Side-chain changes in a minibinder against beta-phosphoglucomutase

The target is beta-phosphoglucomutase from Eubacteriales: MIKGILFDLDGVLLSTEQFHFQAWKALADRLGIPFDQAQGDRCRGVSRMDSLDIVLEGSPRSYTPEEKLCLAEEKNNTYRSMLARLTPADLSEETVRVLTTLRQRGYRLGLASASKNAPLILEKTGLGKLLDGGADGNTVTHSKPHPEVFFKAAESLGLDPGDCMGVDDAVAGVQAIHAAGMPAAAMGPAAQAGLGDWNLETLSQLLEQCPPLEEANQL

The starting binder is a 65-residue miniprotein: MPPFDFFDPEDYDEFEPYMSPRARARWRRRRPKYIAWWRANILPRRERGDEAEIAALLRRSSGDW

Co-folded model of the target and the binder:
């Protein structure tokens, strides 16, 4: 019986894609390097350091590994400044309604995010008040598709991984959920690839798969 | 839990011993679908050396760092 639901953050509960693009664009503009939406699309879903290499493709100079670390940190600082302006109004009505409804049905809700910036997002949007626990990039040592973040998120809820499901929009995320031995609700590109146990167009469709738990339904 | 940084469906077989019987049954049902998708999408790009395209298809780093 599923008792816990573990959510990826970006692409599931909210989108930070435009903030990532704008932060890389700001770095490229400072360096005098052309950077357009097509290059931004290539950065989507790859590591920060690999994204930086895409940004630097137009550069007439080369950079040392140490300089690249500084440039990646500059992008991250710009991105974090954009996140610092988030408010509860930036959560969609759908996200708030779905999470509230699932808690009312008796499910425990956790975050399973690869991002080290997840705590800032949770704080600024108030999303953390809608969740019962989680794991993020600060508490794990392995990236998706390794299942660690989903195991850690289940542990944070006090639940057996076998009693949880995961929700993710990335193929690597769905792979991590399945490697953890969990059913997956896929969204976005993972759903388009048909790799989830359920392939959702919207977060609201998750409610069709998560009936009220018997304990939560006791009156 | 073993360290793990591979994308191949066979690499996930390392986690079967840690799965409950029900979870293992679910994985074995999904495995052929993953292999079909991997053969169609990952293997050709790997043979061409298109590592950035593979990372983007998998969206390994959707949360940044």
């Amino acid at each position: 019986m599923i008792k816990g639901i573990l959510f990826d953050l970006d692409g599931v509960l909210l989108s930070t894609e435009q903030f990532h693009f704008q932060a890389w664009k700001a770095l490229a503009d400072r360096l005098g390097i052309p950077f357009d939406q097509a290059q931004g699309d290539r950065c989507r879903g790859v590591s920060r350091m690999d994204s930086l290499d895409i940004v630097l493709e137009g550069s007439p100079r080369s950079y040392t590994p140490e300089e690249k670390l500084c440039l990646a940190e500059e992008k991250n600082n710009t991105y974090r400044s954009m996140l610092a302006r988030l408010t509860p109004a930036d959560l969609s009505e759908e996200t708030v309604r779905v999470l509230t409804t699932l808690r009312q049905r008796g499910y425990r809700l956790g975050l399973a995010s690869a991002s080290k910036n997840a705590p800032l997002i949770l704080e600024k949007t108030g999303l953390g008040k809608l969740l019962d626990g989680g794991a993020d990039g600060n508490t794990v040592t392995h990236s998706k598709p390794h299942p660690e973040v989903f195991f850690k998120a289940a542990e944070s809820l006090g639940l057996d991984p076998g009693d949880c499901m995961g929700v993710d929009d990335a193929v690597a995320g769905v792979q991590a959920i399945h490697a953890a031995g969990m059913p997956a609700a896929a969204m976005g590109p993972a759903a388009q690839a048909g790799l989830g146990d359920w392939n959702l167009e919207t977060l609201s469709q998750l409610l069709e798969q998560c009936p009220p738990l018997e304990e939560a339904n006791q009156l | 839990m073993p360290p793990f940084d591979f994308f191949d469906p066979e690499d996930y077989d390392e986690f079967e011993p840690y799965m409950s019987p029900r979870a293992r049954a679910r994985w074995r049902r999904r495995r052929p679908k993953y292999i079909a998708w991997w053969r169609a999408n990952i293997l050709p790009r790997r043979e061409r050396g298109d590592e950035a395209e593979i990372a983007a298809l998998l969206r390994r780093s959707s949360g940044d760092w």

The binder's first two helices meet the target helix bearing Gln175, His178 and Ala179, along with neighboring loops. Its third helix lies by the target's Val171 and Ala172, and its tail reaches toward the target's Gly45, Arg48 and Ser115. All structures and outcomes here are computed predictions, and real binding may differ. Mutations are always in the binder, and each variant is compared with its parent, the best design up to that point.

The first variant combines Y12M in helix 1, R30K in helix 2 and G63L in the tail. Predicted binding is about the same. Met12 lacks the hydroxyl through which tyrosine bonds to the target's Gln175, and Lys30 gives up arginine's hydrogen bond to target His178 and salt bridge to target Asp197. Leu63 adds side-chain contact with the target's Asp10, Thr16 and Ser115. Gains and losses may cancel, and the starting design remains the parent.

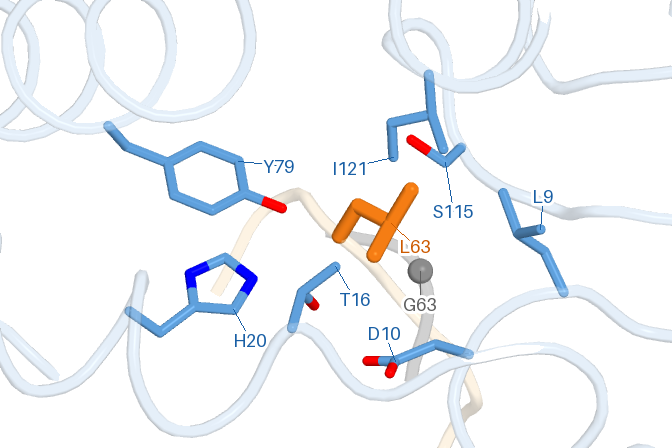
G63L near target Asp10, Thr16, His20 and Ser115, with the old side chain gray, the new one orange and target residues blue. Only one of the repeated predictions is pictured each time, with dashes for its possible hydrogen bonds; the text counts only contacts that most of the models share.

Next come P2F in the N-terminal loop and A23L and K33R in helix 2. Predicted affinity falls sharply, and the binder can no longer be placed reliably. In the parent, Pro2 makes a backbone hydrogen bond to target His146, Ala23 rests on target Gly181, and Lys33 grazes target Gly194. All three replacements are larger, so crowding is possible, but no single one can be blamed.

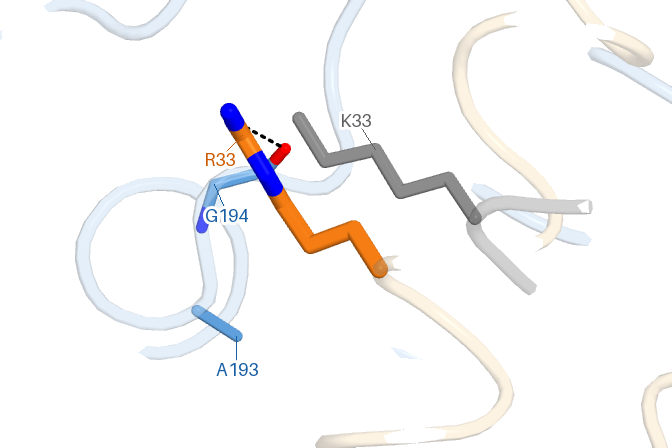
K33R beside target Ala193 and Gly194.

L58F, alone in helix 3, is predicted to weaken binding. Leu58 lies against the target's Val171 and makes backbone hydrogen bonds with that residue and Ala172. The variant's position on the target is uncertain, so contacts cannot explain why the ring fares worse in this parent.

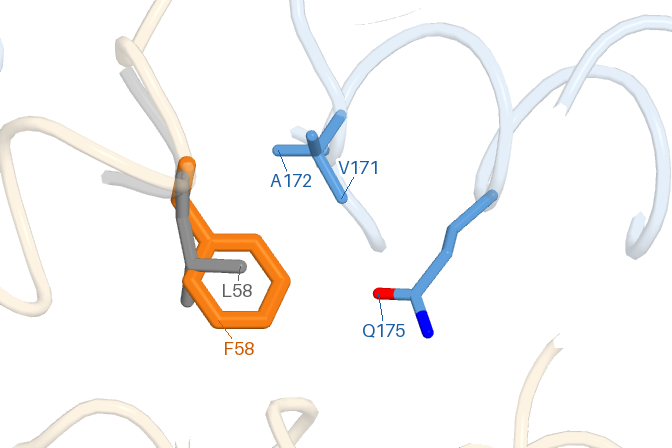
L58F with target Val171, Ala172 and Gln175.

With F4Y in the N-terminal loop and L57V in helix 3, predicted binding is weaker. The parent's Phe4 leans on target His146, while Leu57 only brushes target Val171. The added hydroxyl may be unwelcome, or valine may suit the helix less well, but there is no dependable model of the complex to decide between them.

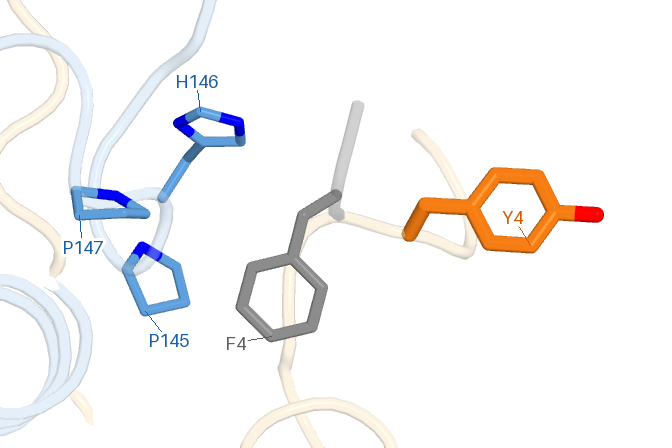
F4Y near target Pro145, His146 and Pro147, with the variant overlaid on the parent's pose.

Pairing F7L in the N-terminal loop with R30H in helix 2 is predicted to strengthen binding. Leu7 keeps phenylalanine's contact with target Pro145. Where Arg30 forms a salt bridge with target Asp197, the shorter His30 lies against that residue and hydrogen-bonds to it, while still bonding to target His178. The binder's Arg26 also settles against the target's His178, Gly181 and Met182. A closer fit here may explain the gain, though the two mutations are not separated. This variant becomes the parent.

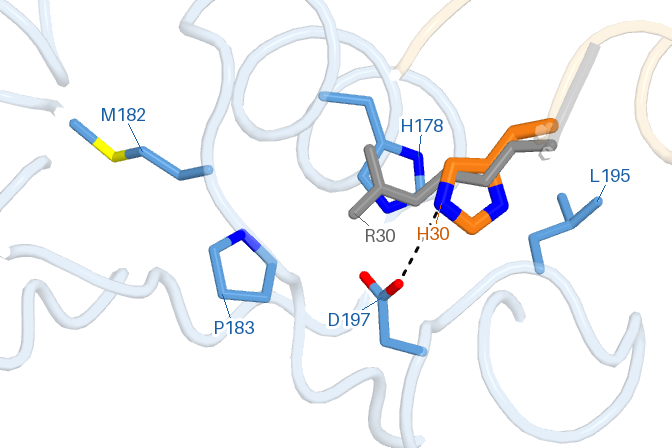
R30H among target His178, Met182, Pro183, Leu195 and Asp197.

F6D in the N-terminal loop and R22N in helix 2 leave predicted affinity essentially unchanged. Asp6 loses phenylalanine's contact with target Pro145. Asn22 loses the salt bridge to target Asp160 and only skims the target's Gly162 and Gly181, where arginine rests. These contacts appear dispensable in this parent, which is retained.

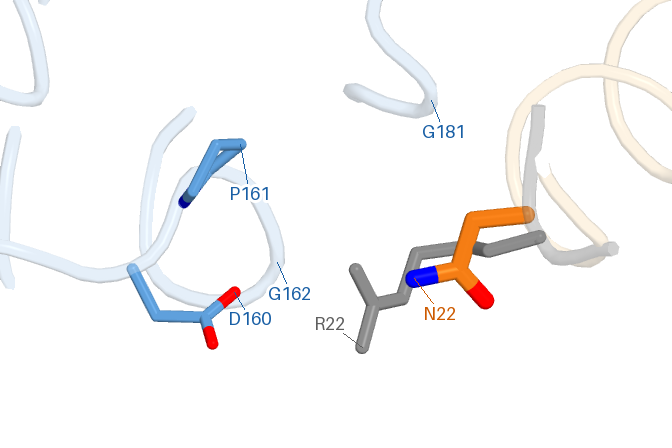
R22N near target Asp160, Gly162 and Gly181.

The helix 2 mutations A23L and K33R now return without P2F. Predicted binding is again far weaker, with no trustworthy placement. In the parent, Ala23 sits just off the target stretch from His178 to Gly181, and Lys33 donates a hydrogen bond to the backbone of target Gly194. Leucine may not fit so near the target's backbone, or arginine may disturb lysine's bond. The pair is enough to do the damage, but their shares are unknown.

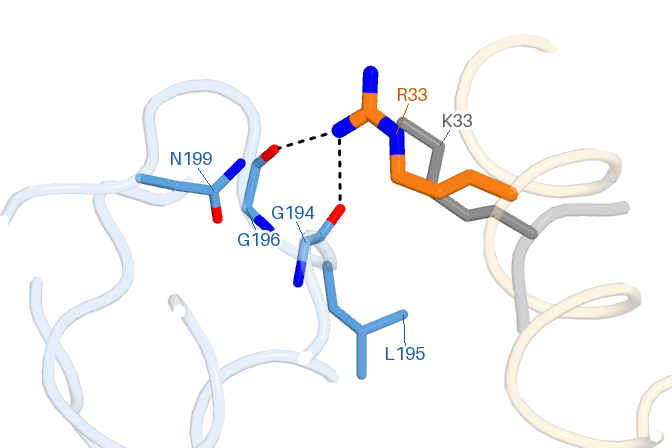
K33R alongside target Gly194, Leu195 and Gly196.

D64R reverses a charge in the tail, and predicted affinity drops steeply. The parent's Asp64 hydrogen-bonds to target Ser115, and in the starting design it pairs with target Arg48. With the target's Lys116 also nearby, charge repulsion is a reasonable inference, although the variant has no reliable bound structure to confirm it.

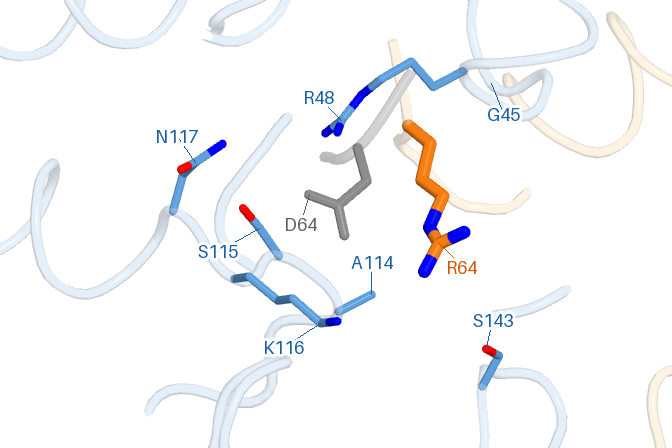
D64R near target Arg48, Ser115 and Lys116, with the variant overlaid on the parent's pose.

R26D reverses a charge in helix 2 and is predicted to weaken binding. Arg26 stretches across the target's His178, Gly181, Met182 and Pro183, bonds to the backbone there and forms a salt bridge with target Asp197. Asp26 reaches only Gly181. The binder's Arg29 takes over the salt bridge, which suggests that the lost surface coverage and hydrogen bonds matter beyond charge pairing.

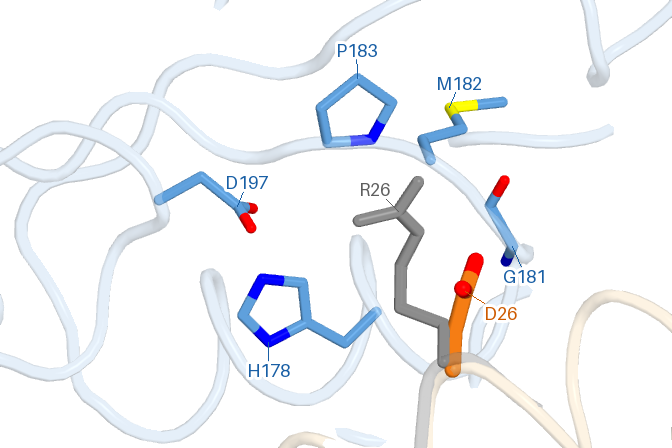
R26D with target His178, Gly181, Met182, Pro183 and Asp197.

L58F is tried again in helix 3, now alongside Leu7 and His30. Predicted affinity rises. Leucine's packing is limited to target Val171, whereas the ring also covers target Pro145 and Ala172 and keeps the backbone hydrogen bond to Ala172. Burying more nonpolar surface probably helps, even though the binder's His30 loses its bond to target His178. The earlier, opposite result shows that a mutation's effect can depend on the rest of the binder. Phe58 is carried forward.

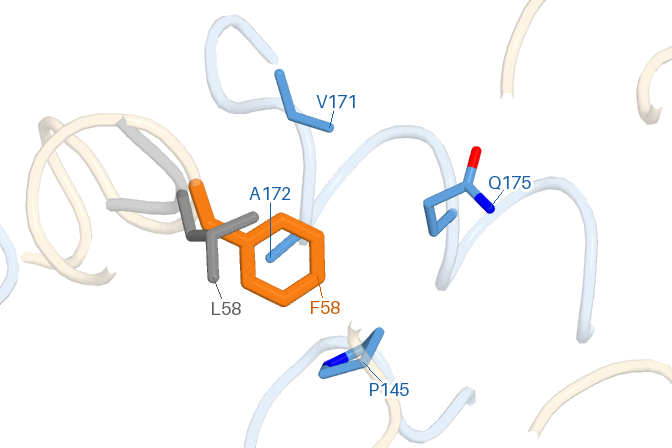
L58F with target Pro145, Val171, Ala172 and Gln175.

The next variant carries F6L in the N-terminal loop and R22Q in helix 2. Predicted binding is much weaker. Leu6 loses a marginal contact with target Pro145, and Gln22 gives up the salt bridge to target Asp160 and most of arginine's packing. The binder's Arg26 and His30 also loosen their hold on the target's Met182 and Asp197, respectively. Since F6D with R22N loses similar contacts at no clear cost, the missing salt bridge alone is a poor explanation for so large a fall.

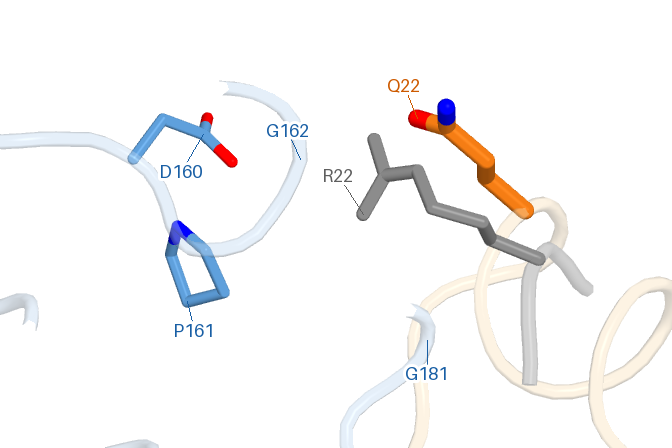
R22Q near target Asp160, Gly162 and Gly181.

Together, R26K in helix 2 and R59W in helix 3 are predicted to weaken binding greatly. Lys26 keeps the salt bridge to target Asp197 but loses contact with target Pro183 and the hydrogen bond to the backbone of target Met182. Trp59 replaces a loosely engaged arginine, lying on the target's Gly45 and Ala172 and bonding to the backbone of its Lys144. Added contacts evidently do not guarantee a gain, and either mutation could be responsible.

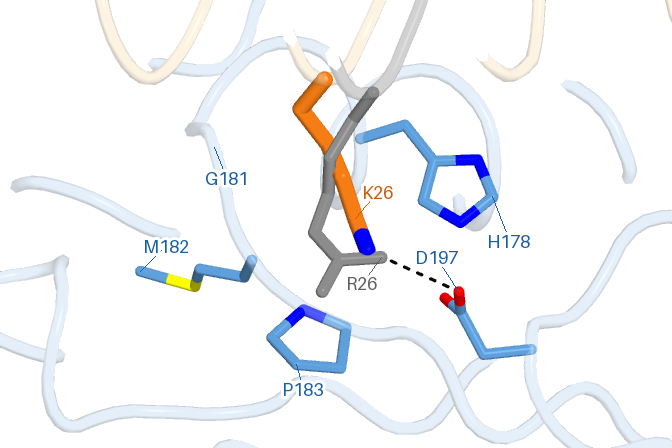
R26K with target His178, Gly181, Met182, Pro183 and Asp197.

R22A and A23G in helix 2 are combined with F58W in helix 3, and predicted affinity falls a long way. Ala22 drops arginine's target contacts, while Gly23 loses alanine's contact with target Ala179 and may make the helix less stable. Trp58 gains a hydrogen bond to target Gln175 but no longer covers target Pro145. The larger ring may fit less well, though it cannot be judged apart from the other changes.

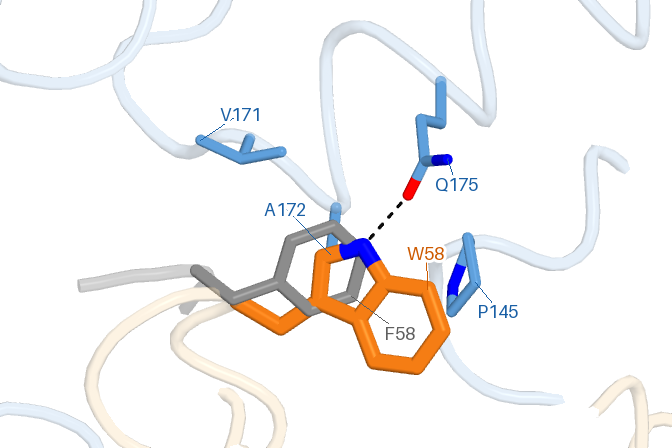
F58W with target Pro145, Val171, Ala172 and Gln175.

With P17A in helix 1 and R26Y and A40E in helix 2, predicted binding is stronger. Tyr26 spreads over the same target surface as arginine, from His178 to Pro183, and exchanges the salt bridge with target Asp197 for a hydrogen bond. A rigid ring with a polar tip plausibly suits this patch. Positions 17 and 40 make no lasting target contact before or after, but they may still contribute: alanine favors a helix more than proline does, and the binder's nearby Phe15 now reaches target Pro145 and Gln175. All three mutations pass into the new parent.

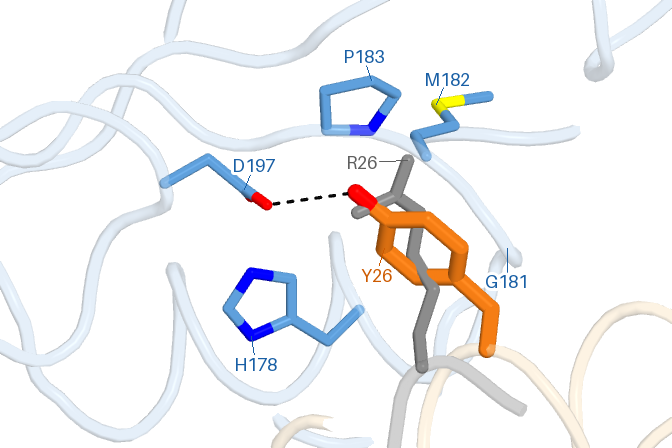
R26Y with target His178, Gly181, Met182, Pro183 and Asp197.

F58I, on its own in helix 3, is predicted to weaken binding. In this parent, Phe58 contacts the target's Pro145, Val171, Ala172 and Gln175 and makes backbone hydrogen bonds with Val171 and Ala172. Ile58 loses those bonds and only grazes the surface. Being hydrophobic seems insufficient here, perhaps because the short, branched side chain cannot span the site as the ring does.

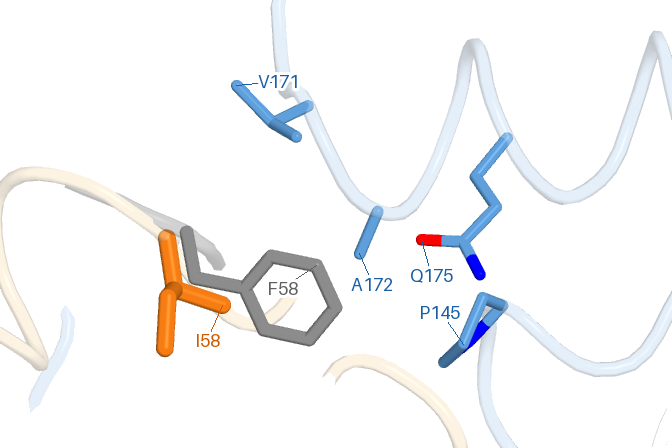
F58I with target Pro145, Val171, Ala172 and Gln175.

Y26R, H30Y and K33D all alter helix 2, and predicted affinity falls. Arg26 contacts the target's Gly181 and Met182 but lacks tyrosine's interactions with target His178, Pro183 and Asp197. Tyr30 preserves histidine's contact with His178 and hydrogen bond to Asp197. Asp33, like the lysine before it, is scarcely engaged, though it brings negative charge toward an acidic part of the target. The reduced coverage at position 26 is a plausible cause, but it is not isolated.

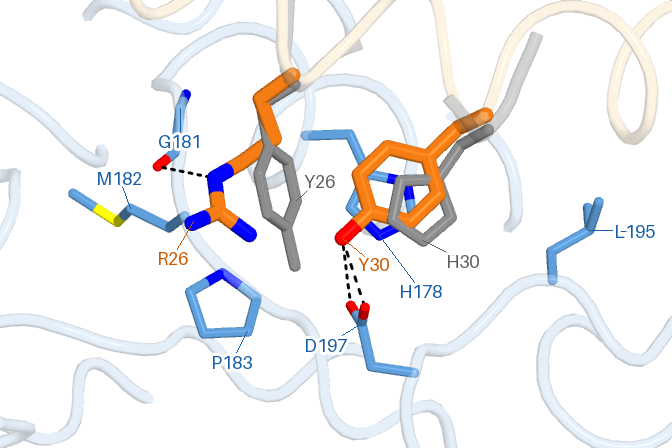
Y26R and H30Y among target His178, Gly181, Met182, Pro183, Leu195 and Asp197.

The best design overall carries F7L, P17A, R26Y, R30H, A40E and L58F. Its interface is modelled with confidence, and its predicted binding is far stronger than that of the starting design. Its sequence is: MPPFDFLDPEDYDEFEAYMSPRARAYWRRHRPKYIAWWRENILPRRERGDEAEIAALFRRSSGDW

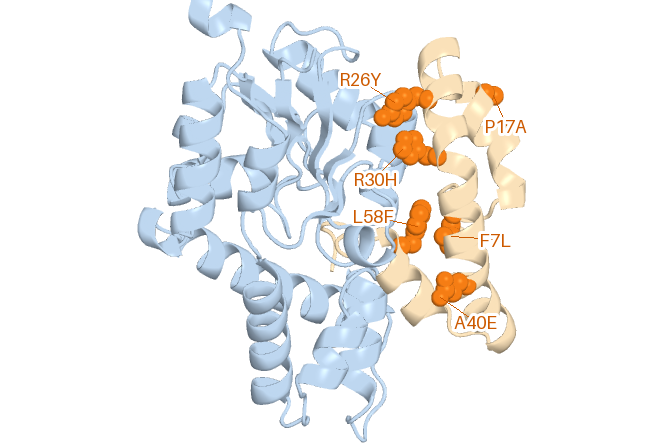
The final complex, with the target pale blue, the binder pale orange and side chains that differ from the start as orange spheres.

For this target, the predictions favor a helix that covers the surface around the target's His178 and offers hydrogen bonds to its Asp197. Binder Tyr26 and His30 do this without needing a salt bridge, though each arrives with other mutations. Binder Trp27, Tyr34 and Trp37, never varied, extend the aromatic face toward the target's Gln175, Leu195 and Val171, while binder Phe15 and Met19 cover target Ala179. Once Leu7 and His30 are present, binder position 58 favors phenylalanine, spanning the target's Pro145, Val171 and Ala172. In the tail, binder Asp64 supplies an acid for target Arg48, Arg60 pairs with target Glu17 and Asp169, and Trp65 lies against target His20 and Arg44, although only position 64 of these is tested.

The predictions disfavor a short acidic side chain at binder position 26, isoleucine at 58, arginine at 64, and the pairing of Leu23 with Arg33. Lys26, Gln22, Trp58 and Trp59 also appear in much weaker predicted binders, but only in combinations, so the case against each is less certain.